# Mutations in a minibinder against an Ignavibacteriales nucleotidyltransferase family protein

The target was a nucleotidyltransferase family protein from Ignavibacteriales.

Target sequence: MSRSELIKILKTLNEETRQKFRGRIVGLFGSYARGDQNETSDVDLLIEKEENISIFVLGGLKVFLEEKLNKRVDIVTTSALRKEIESQIMNELIYL

Starting binder sequence: NNVLDLFTKDELNLMMEIMLDEYVDNYHKHKKYEKEGDTVKAEKYKRILDDIQVLYDAVQEAAQ

Backbone model:
């Protein structure tokens, strides 16, 4: 899957992410954002969510995205950005 | 004393990230054994999901 195909799919999934999971896909980072992905690369997503979201809802979102993309999805939430990785993520982030 | 007070916000956030991955992995195991009709294993993984939810809620509250 190319980066541009992935971005198109993610944009269409964002409405359902908002409606069903009360979150928003802010952007894409990692190998797909850098363009050095391979067939087994994870899809790394920065996601904004409501405060105190249950793990049932957040886990459901991860499962939903993985099923739609047929790839492993790693979620980093905006509220959980660690200082060690924040600048790296924001430097490569492709906003949706 | 809540033992979670011993951890920084960054550490608590990392715990939540790990728990999310474990939650989804165990969700898939639960679904697998439900589909196979192995009720003993399906219930085992359902209990693990419930336990992760309780722990996640506590860590999330501590990270506020």

All structures and binding changes came from computational predictions of each variant's interface, not from measurement.

## Binder positions 24 and 60

The binder mutation Val24Trp was a large predicted loss for binding relative to the starting sequence. Val24, in the binder's first helix, had rested against Gly59, Lys62 and Val63 of a target helix. With tryptophan, the binder could not be placed reliably on the target. Glycine lets a neighbouring helix approach closely, so there was probably too little room for an indole ring.

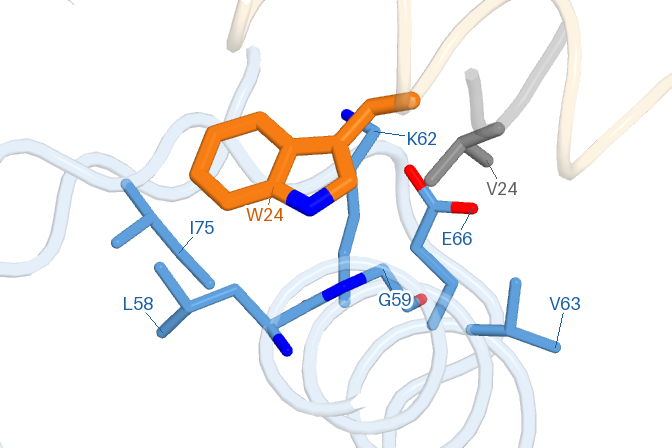
Val24Trp, with the old side chain in gray, the new one in orange, and target Leu58, Gly59, Lys62, Val63, Glu66 and Ile75 in blue. In every panel, a dashed line is a polar contact in that particular model; a bond that most other predictions lack is treated as absent in the text.

According to the prediction, Gln60Trp made the binder worse at holding the target than the parent sequence (the best design so far). In the second helix, Gln60 had touched target Asn52 and hydrogen-bonded to the backbone of target Ile53. Tryptophan kept only the Asn52 contact. Binder Gln64 also lost its hydrogen bond to target Asn52, and binder Leu20 its contact with target Lys62, suggesting that the bulky ring disturbed the wider fit.

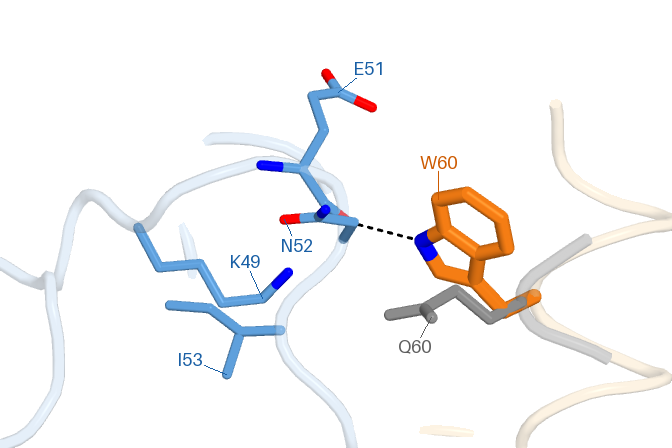
Gln60Trp beside target Lys49, Glu51, Asn52 and Ile53.

Modelled with the target, the Val24Thr design appeared to be a weaker binder than the parent sequence. Valine's packing against target Gly59, Lys62 and Val63 gave way to an uncertain binding arrangement. Threonine is about the same size but has a hydroxyl in place of a methyl, so the site probably depended on nonpolar character as well as size. The starting sequence remained the parent.

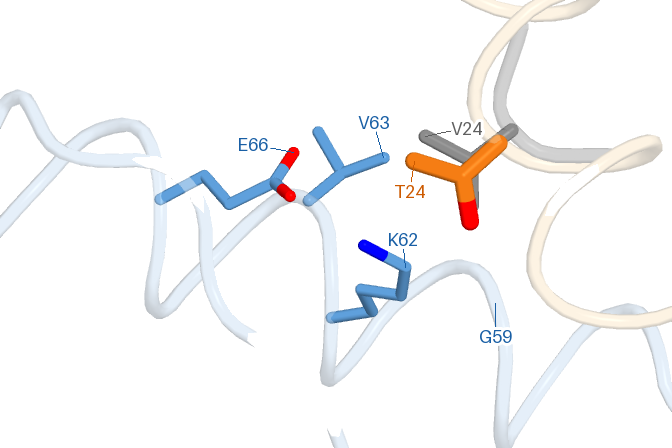
Val24Thr with target Gly59, Lys62, Val63 and Glu66.

## The first helix and its neighbours, from target Asp74 to Val63

The binder with Glu17Lys was expected to bind more tightly than the parent sequence. Glu17, in the first helix, had made no consistent target contact, whereas lysine formed a salt bridge with Asp74 on a target strand. Binder Asp21 also lay near that aspartate, so a positive charge plausibly suited an otherwise acidic neighbourhood. The mutation was carried forward.

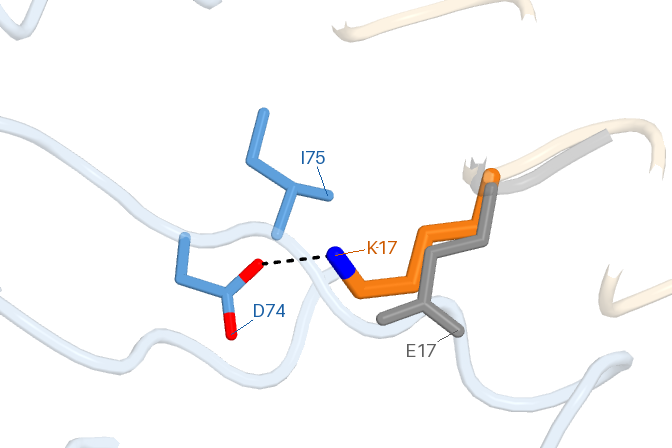
Glu17Lys with target Asp74 and Ile75.

With Lys17Asn+Leu20Val+Gln53Tyr, the binder was predicted to engage the target far less readily. In the parent sequence, Lys17 had paired with target Asp74, Leu20 had lain against target Leu58 and Lys62, and Gln53 had touched target Ile55. No dependable complex emerged for this design. Losing the charge and shortening the leucine may both have mattered, but the mutations could not be judged separately.

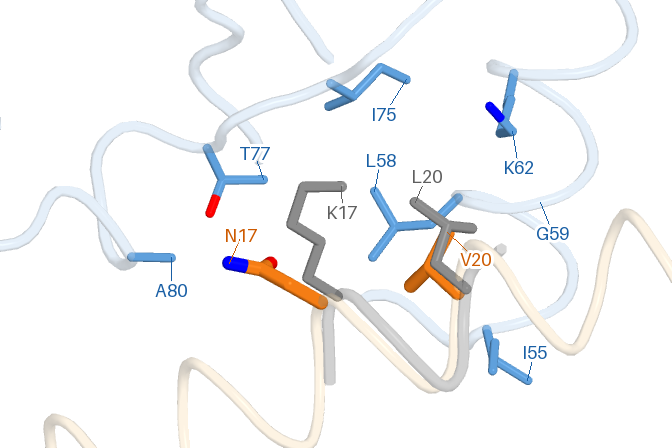
Lys17Asn+Leu20Val among target Ile55, Leu58, Gly59, Lys62, Ile75, Thr77 and Ala80.

His28Tyr counted as a large gain in predicted binding. Histidine at this first-helix position had contacted target Val63. Tyrosine preserved that contact and added a hydrogen bond to target Glu66. Its longer side chain apparently placed a hydroxyl within reach of the carboxylate while the ring still covered the valine. This design became the parent sequence.

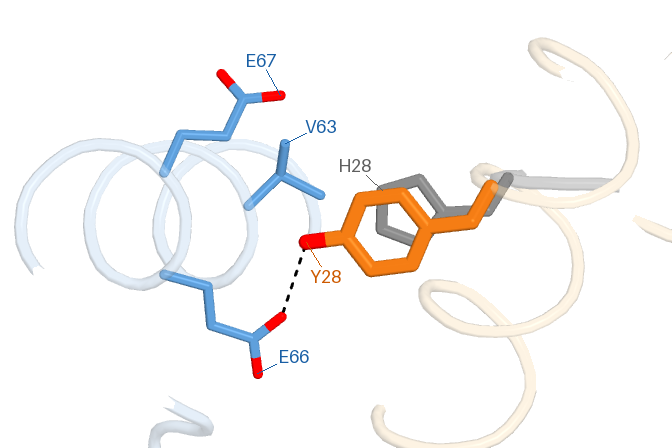
His28Tyr with target Val63, Glu66 and Glu67.

The prediction indicated that Lys17Tyr+Tyr28Asn+Gln60Arg left the binder far worse at holding the target. Tyr17 touched and hydrogen-bonded to target Asp74 but could not supply a salt bridge. Asn28 only grazed target Val63 and lacked the bond to target Glu66. Arg60 retained glutamine's contacts with target Asn52 and Ile53, making positions 17 and 28 the likelier, though unproven, sources of the loss.

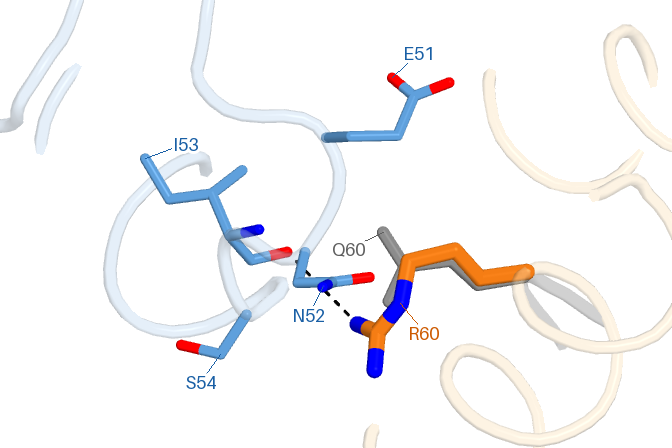
Gln60Arg beside target Glu51, Asn52, Ile53 and Ser54.

## The ends of the helices and the interface rim

In the modelled complex, Lys31Met seemed to make no difference to binding. Neither lysine nor methionine at this position, late in the first helix, maintained contact with the target. The charge there was apparently dispensable, and the parent sequence was retained.

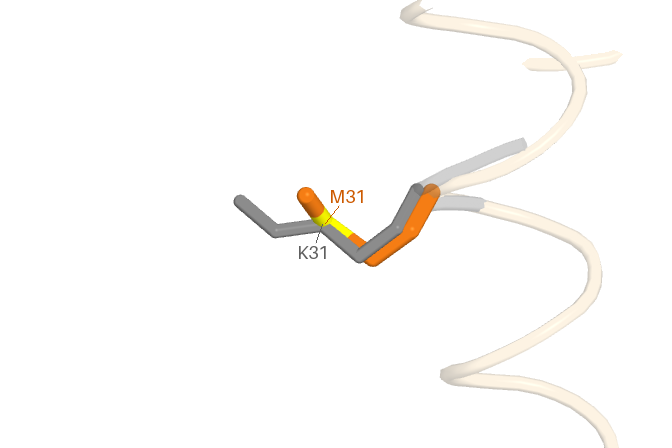
Lys31Met, with no target residue close enough to be drawn.

The Lys32Arg design was expected to bind about as tightly as the parent sequence. The exchange preserved a positive charge at a first-helix position where neither side chain engaged the target. A salt bridge appeared elsewhere, between binder Asp25 and target Arg72, but brought no evident benefit, and the mutation was not kept.

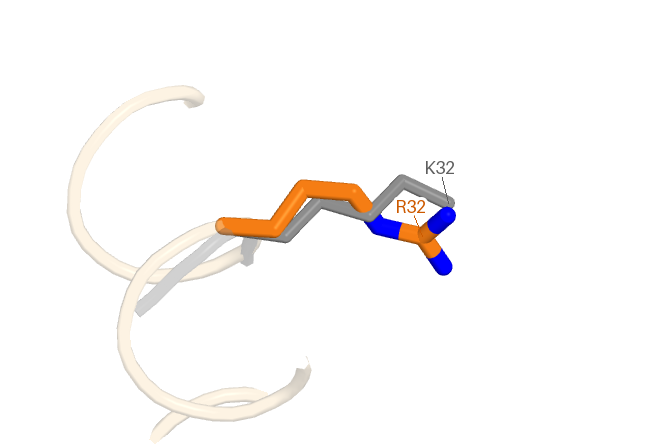
Lys32Arg, with no target residue near enough to show.

After Asn13Trp+Tyr56His+Gln64Met, the binder was computed to bind far less readily. Trp13 kept asparagine's contact with target Ala80 and also reached target Ser79. His56, in the second helix, still met target Ile55, and the terminal Met64 only brushed target Glu51, as glutamine had. These contacts did not explain the large loss, although histidine offers an isoleucine less nonpolar surface than tyrosine does.

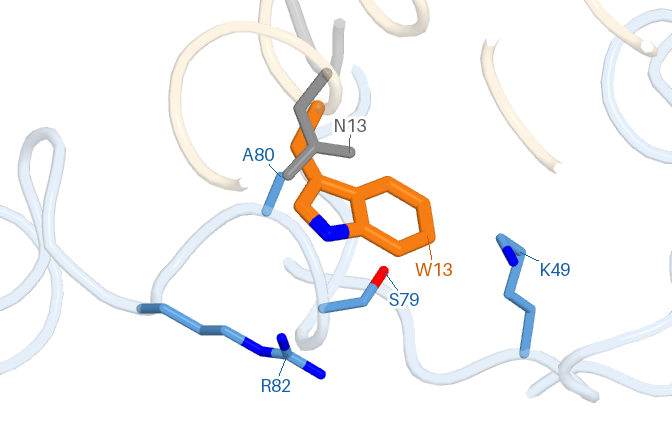
Asn13Trp with target Lys49, Ser79, Ala80 and Arg82.

Asn2Ser was neutral for predicted binding. Both small polar side chains, in the binder's N-terminal loop, lacked any persistent target contact. The salt bridge between binder Asp25 and target Arg72 appeared again without an accompanying gain, and the parent sequence stayed unchanged.

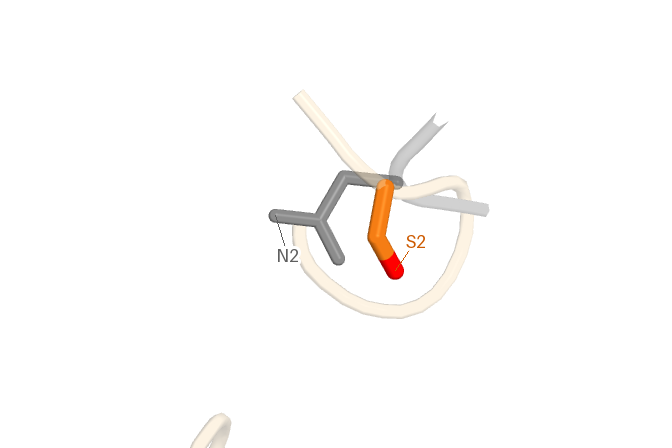
Asn2Ser, with no target residue within drawing range.

## The middle of the first helix

By the prediction, Leu20Met weakened the binder's hold on the target. Leucine had packed against target Leu58 and Lys62, while methionine kept Leu58 and exchanged Lys62 for target Ile75. Both side chains are hydrophobic, so the branched shape of leucine probably fitted the target helix better than a flexible, unbranched chain.

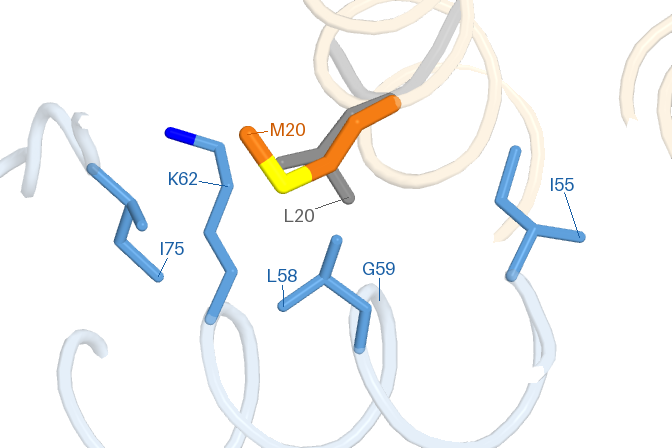
Leu20Met among target Ile55, Leu58, Gly59, Lys62 and Ile75.

The Met15Ile design, modelled in complex, appeared to bind much like the parent sequence and was not adopted. Neither hydrophobic residue made a lasting target contact. Binder Asp25 once more paired with target Arg72, reinforcing the impression that this salt bridge contributed little.

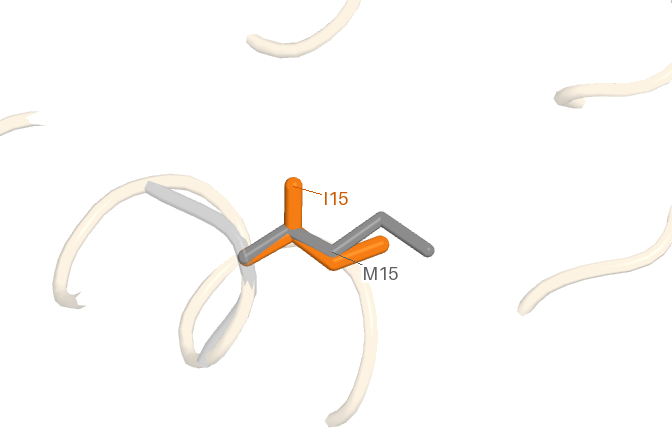
Met15Ile, with no target residue close enough to appear.

The binder with Lys17Leu+Leu20Asn+Tyr27Ile was expected to bind far less tightly than the parent sequence. Its position on the target was too uncertain to assign new contacts. The mutations removed the charge paired with target Asp74, put a polar amide where leucine had met target Leu58 and Lys62, and took away an aromatic ring that had lain on target Val63. Any of these could have contributed.

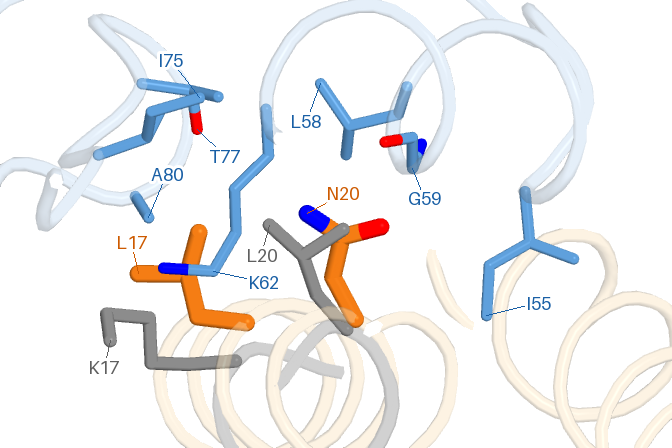
Lys17Leu+Leu20Asn among target Ile55, Leu58, Gly59, Lys62, Ile75, Thr77 and Ala80.

## Around target Arg82 and Ile55

With Asn1Met+Leu14Asp+Gln53Glu, the binder was predicted to bind more readily. Leu14, in the first helix, had lacked a regular target partner, but aspartate formed a salt bridge with Arg82 in a target loop. Glu53 lay against target Ile55 as glutamine had, and position 1 remained out of contact. The new charge pair was the most plausible explanation, although this design did not isolate it. All three mutations were carried forward.

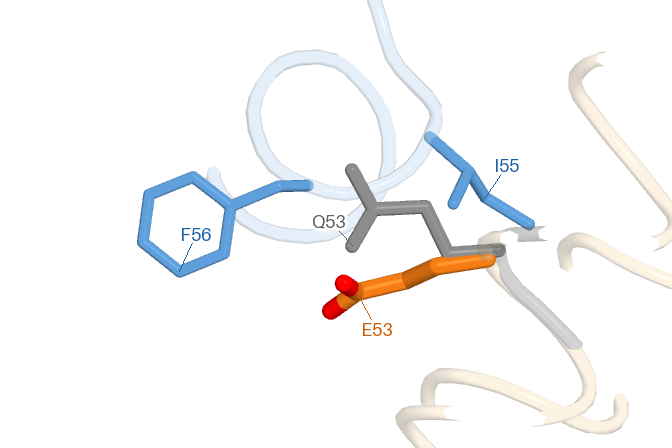
Gln53Glu with target Ile55 and Phe56.

Asp14Arg was a loss for predicted binding against the new parent sequence. Reversing the charge replaced the salt bridge to target Arg82 with a close approach of like charges. Lost attraction, perhaps compounded by repulsion, probably accounted for the result.

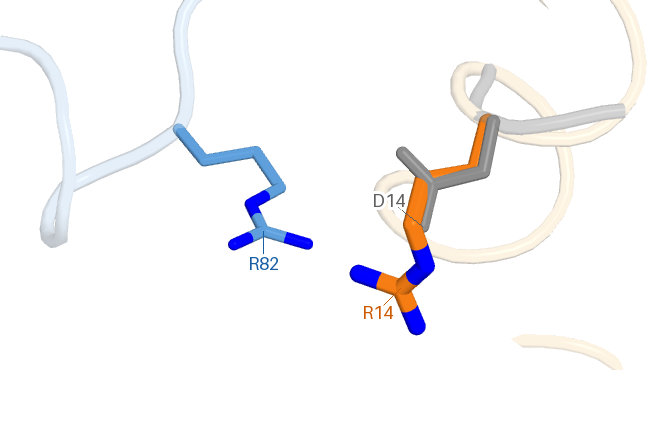
Asp14Arg beside target Arg82.

According to the prediction, Asp14Gly also made the binder worse at holding the target. Glycine gave up the salt bridge to target Arg82 and offered no contact in return. Since no repelling charge was introduced, this supported a contribution from aspartate itself, though glycine may also have loosened the helix. Asp14 was retained.

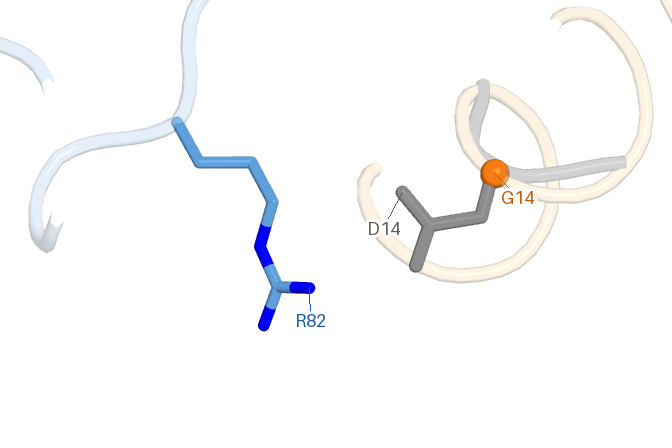
Asp14Gly beside target Arg82.

## Opposite target Asp74 and Glu66

Modelled with the target, Lys17Gln appeared to give a weaker binder. Glutamine lost the salt bridge to target Asp74, instead hydrogen-bonding to the backbone of target Ile75 and touching target Ala80. Binder Asn13 also gained a hydrogen bond to the backbone of target Ser79. These neutral contacts apparently did not compensate for the charge pair, and Lys17 stayed.

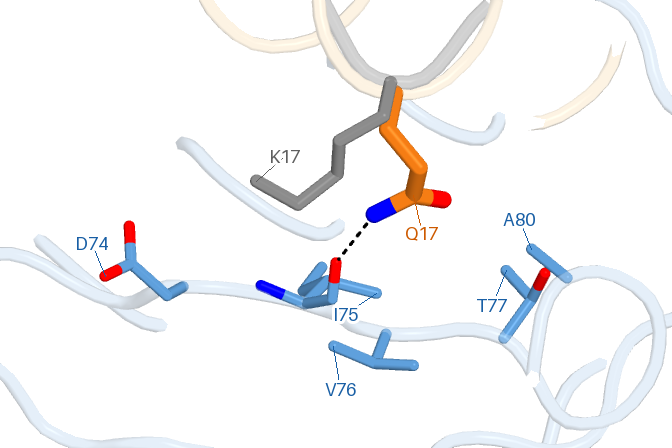
Lys17Gln with target Asp74, Ile75, Val76, Thr77 and Ala80.

The binder with Tyr28His was expected to bind less tightly than the parent sequence. Restoring the original histidine preserved contact with target Val63 but removed the hydrogen bond to target Glu66. This agreed with the forward mutation and suggested that the reach of the tyrosine hydroxyl mattered in both backgrounds.

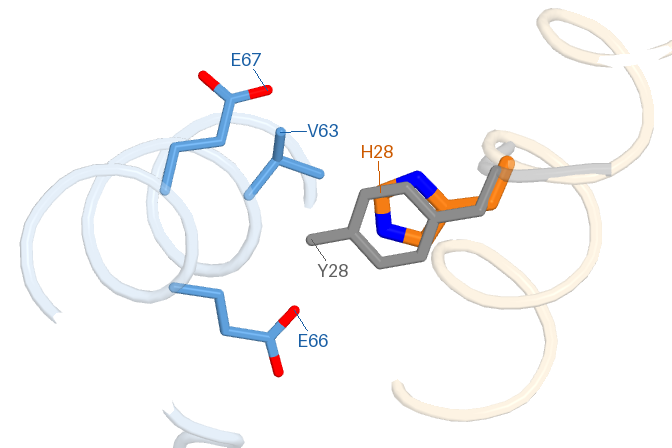
Tyr28His with target Val63, Glu66 and Glu67.

## The complete interface

The best design carried Asn1Met+Leu14Asp+Glu17Lys+His28Tyr+Gln53Glu. It was predicted to bind far better than the starting sequence, and its interface was modelled with confidence.

Final binder sequence: MNVLDLFTKDELNDMMKIMLDEYVDNYYKHKKYEKEGDTVKAEKYKRILDDIEVLYDAVQEAAQ

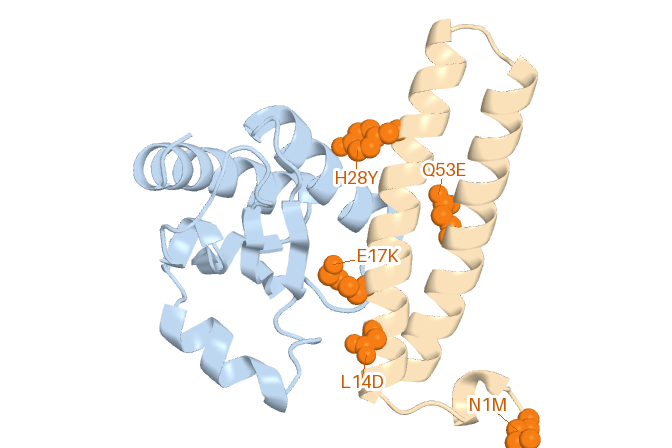
The final complex, with the target in pale blue, the binder in pale orange, and side chains that differ from the start as orange spheres.

The predictions favored a closely fitted nonpolar centre on the binder's first helix: leucine at position 20 against target Leu58 and Lys62, and a compact valine at 24 against target Gly59, Lys62 and Val63. Around it, binder Tyr23, Glu53 and Tyr56 covered target Ile55, binder Tyr27 met target Val63, and binder Asp21 paired with target Lys62, although none of these was tested alone.

Beyond that centre, the predictions favored matched polar partners. These were an acidic residue at 14 joining binder Asp10 at target Arg82, a positive lysine at 17 for target Asp74, a tyrosine at 28 spanning target Val63 and Glu66, and a side chain at 60 able to hydrogen-bond to the backbone of target Ile53.

They disfavored bulk or polarity at binder position 24, methionine at 20, tryptophan at 60, histidine at 28, and loss or reversal of the charges at 14 and 17. The mutations tried at positions 2, 15, 31 and 32, which did not engage the target, left predicted binding essentially unchanged.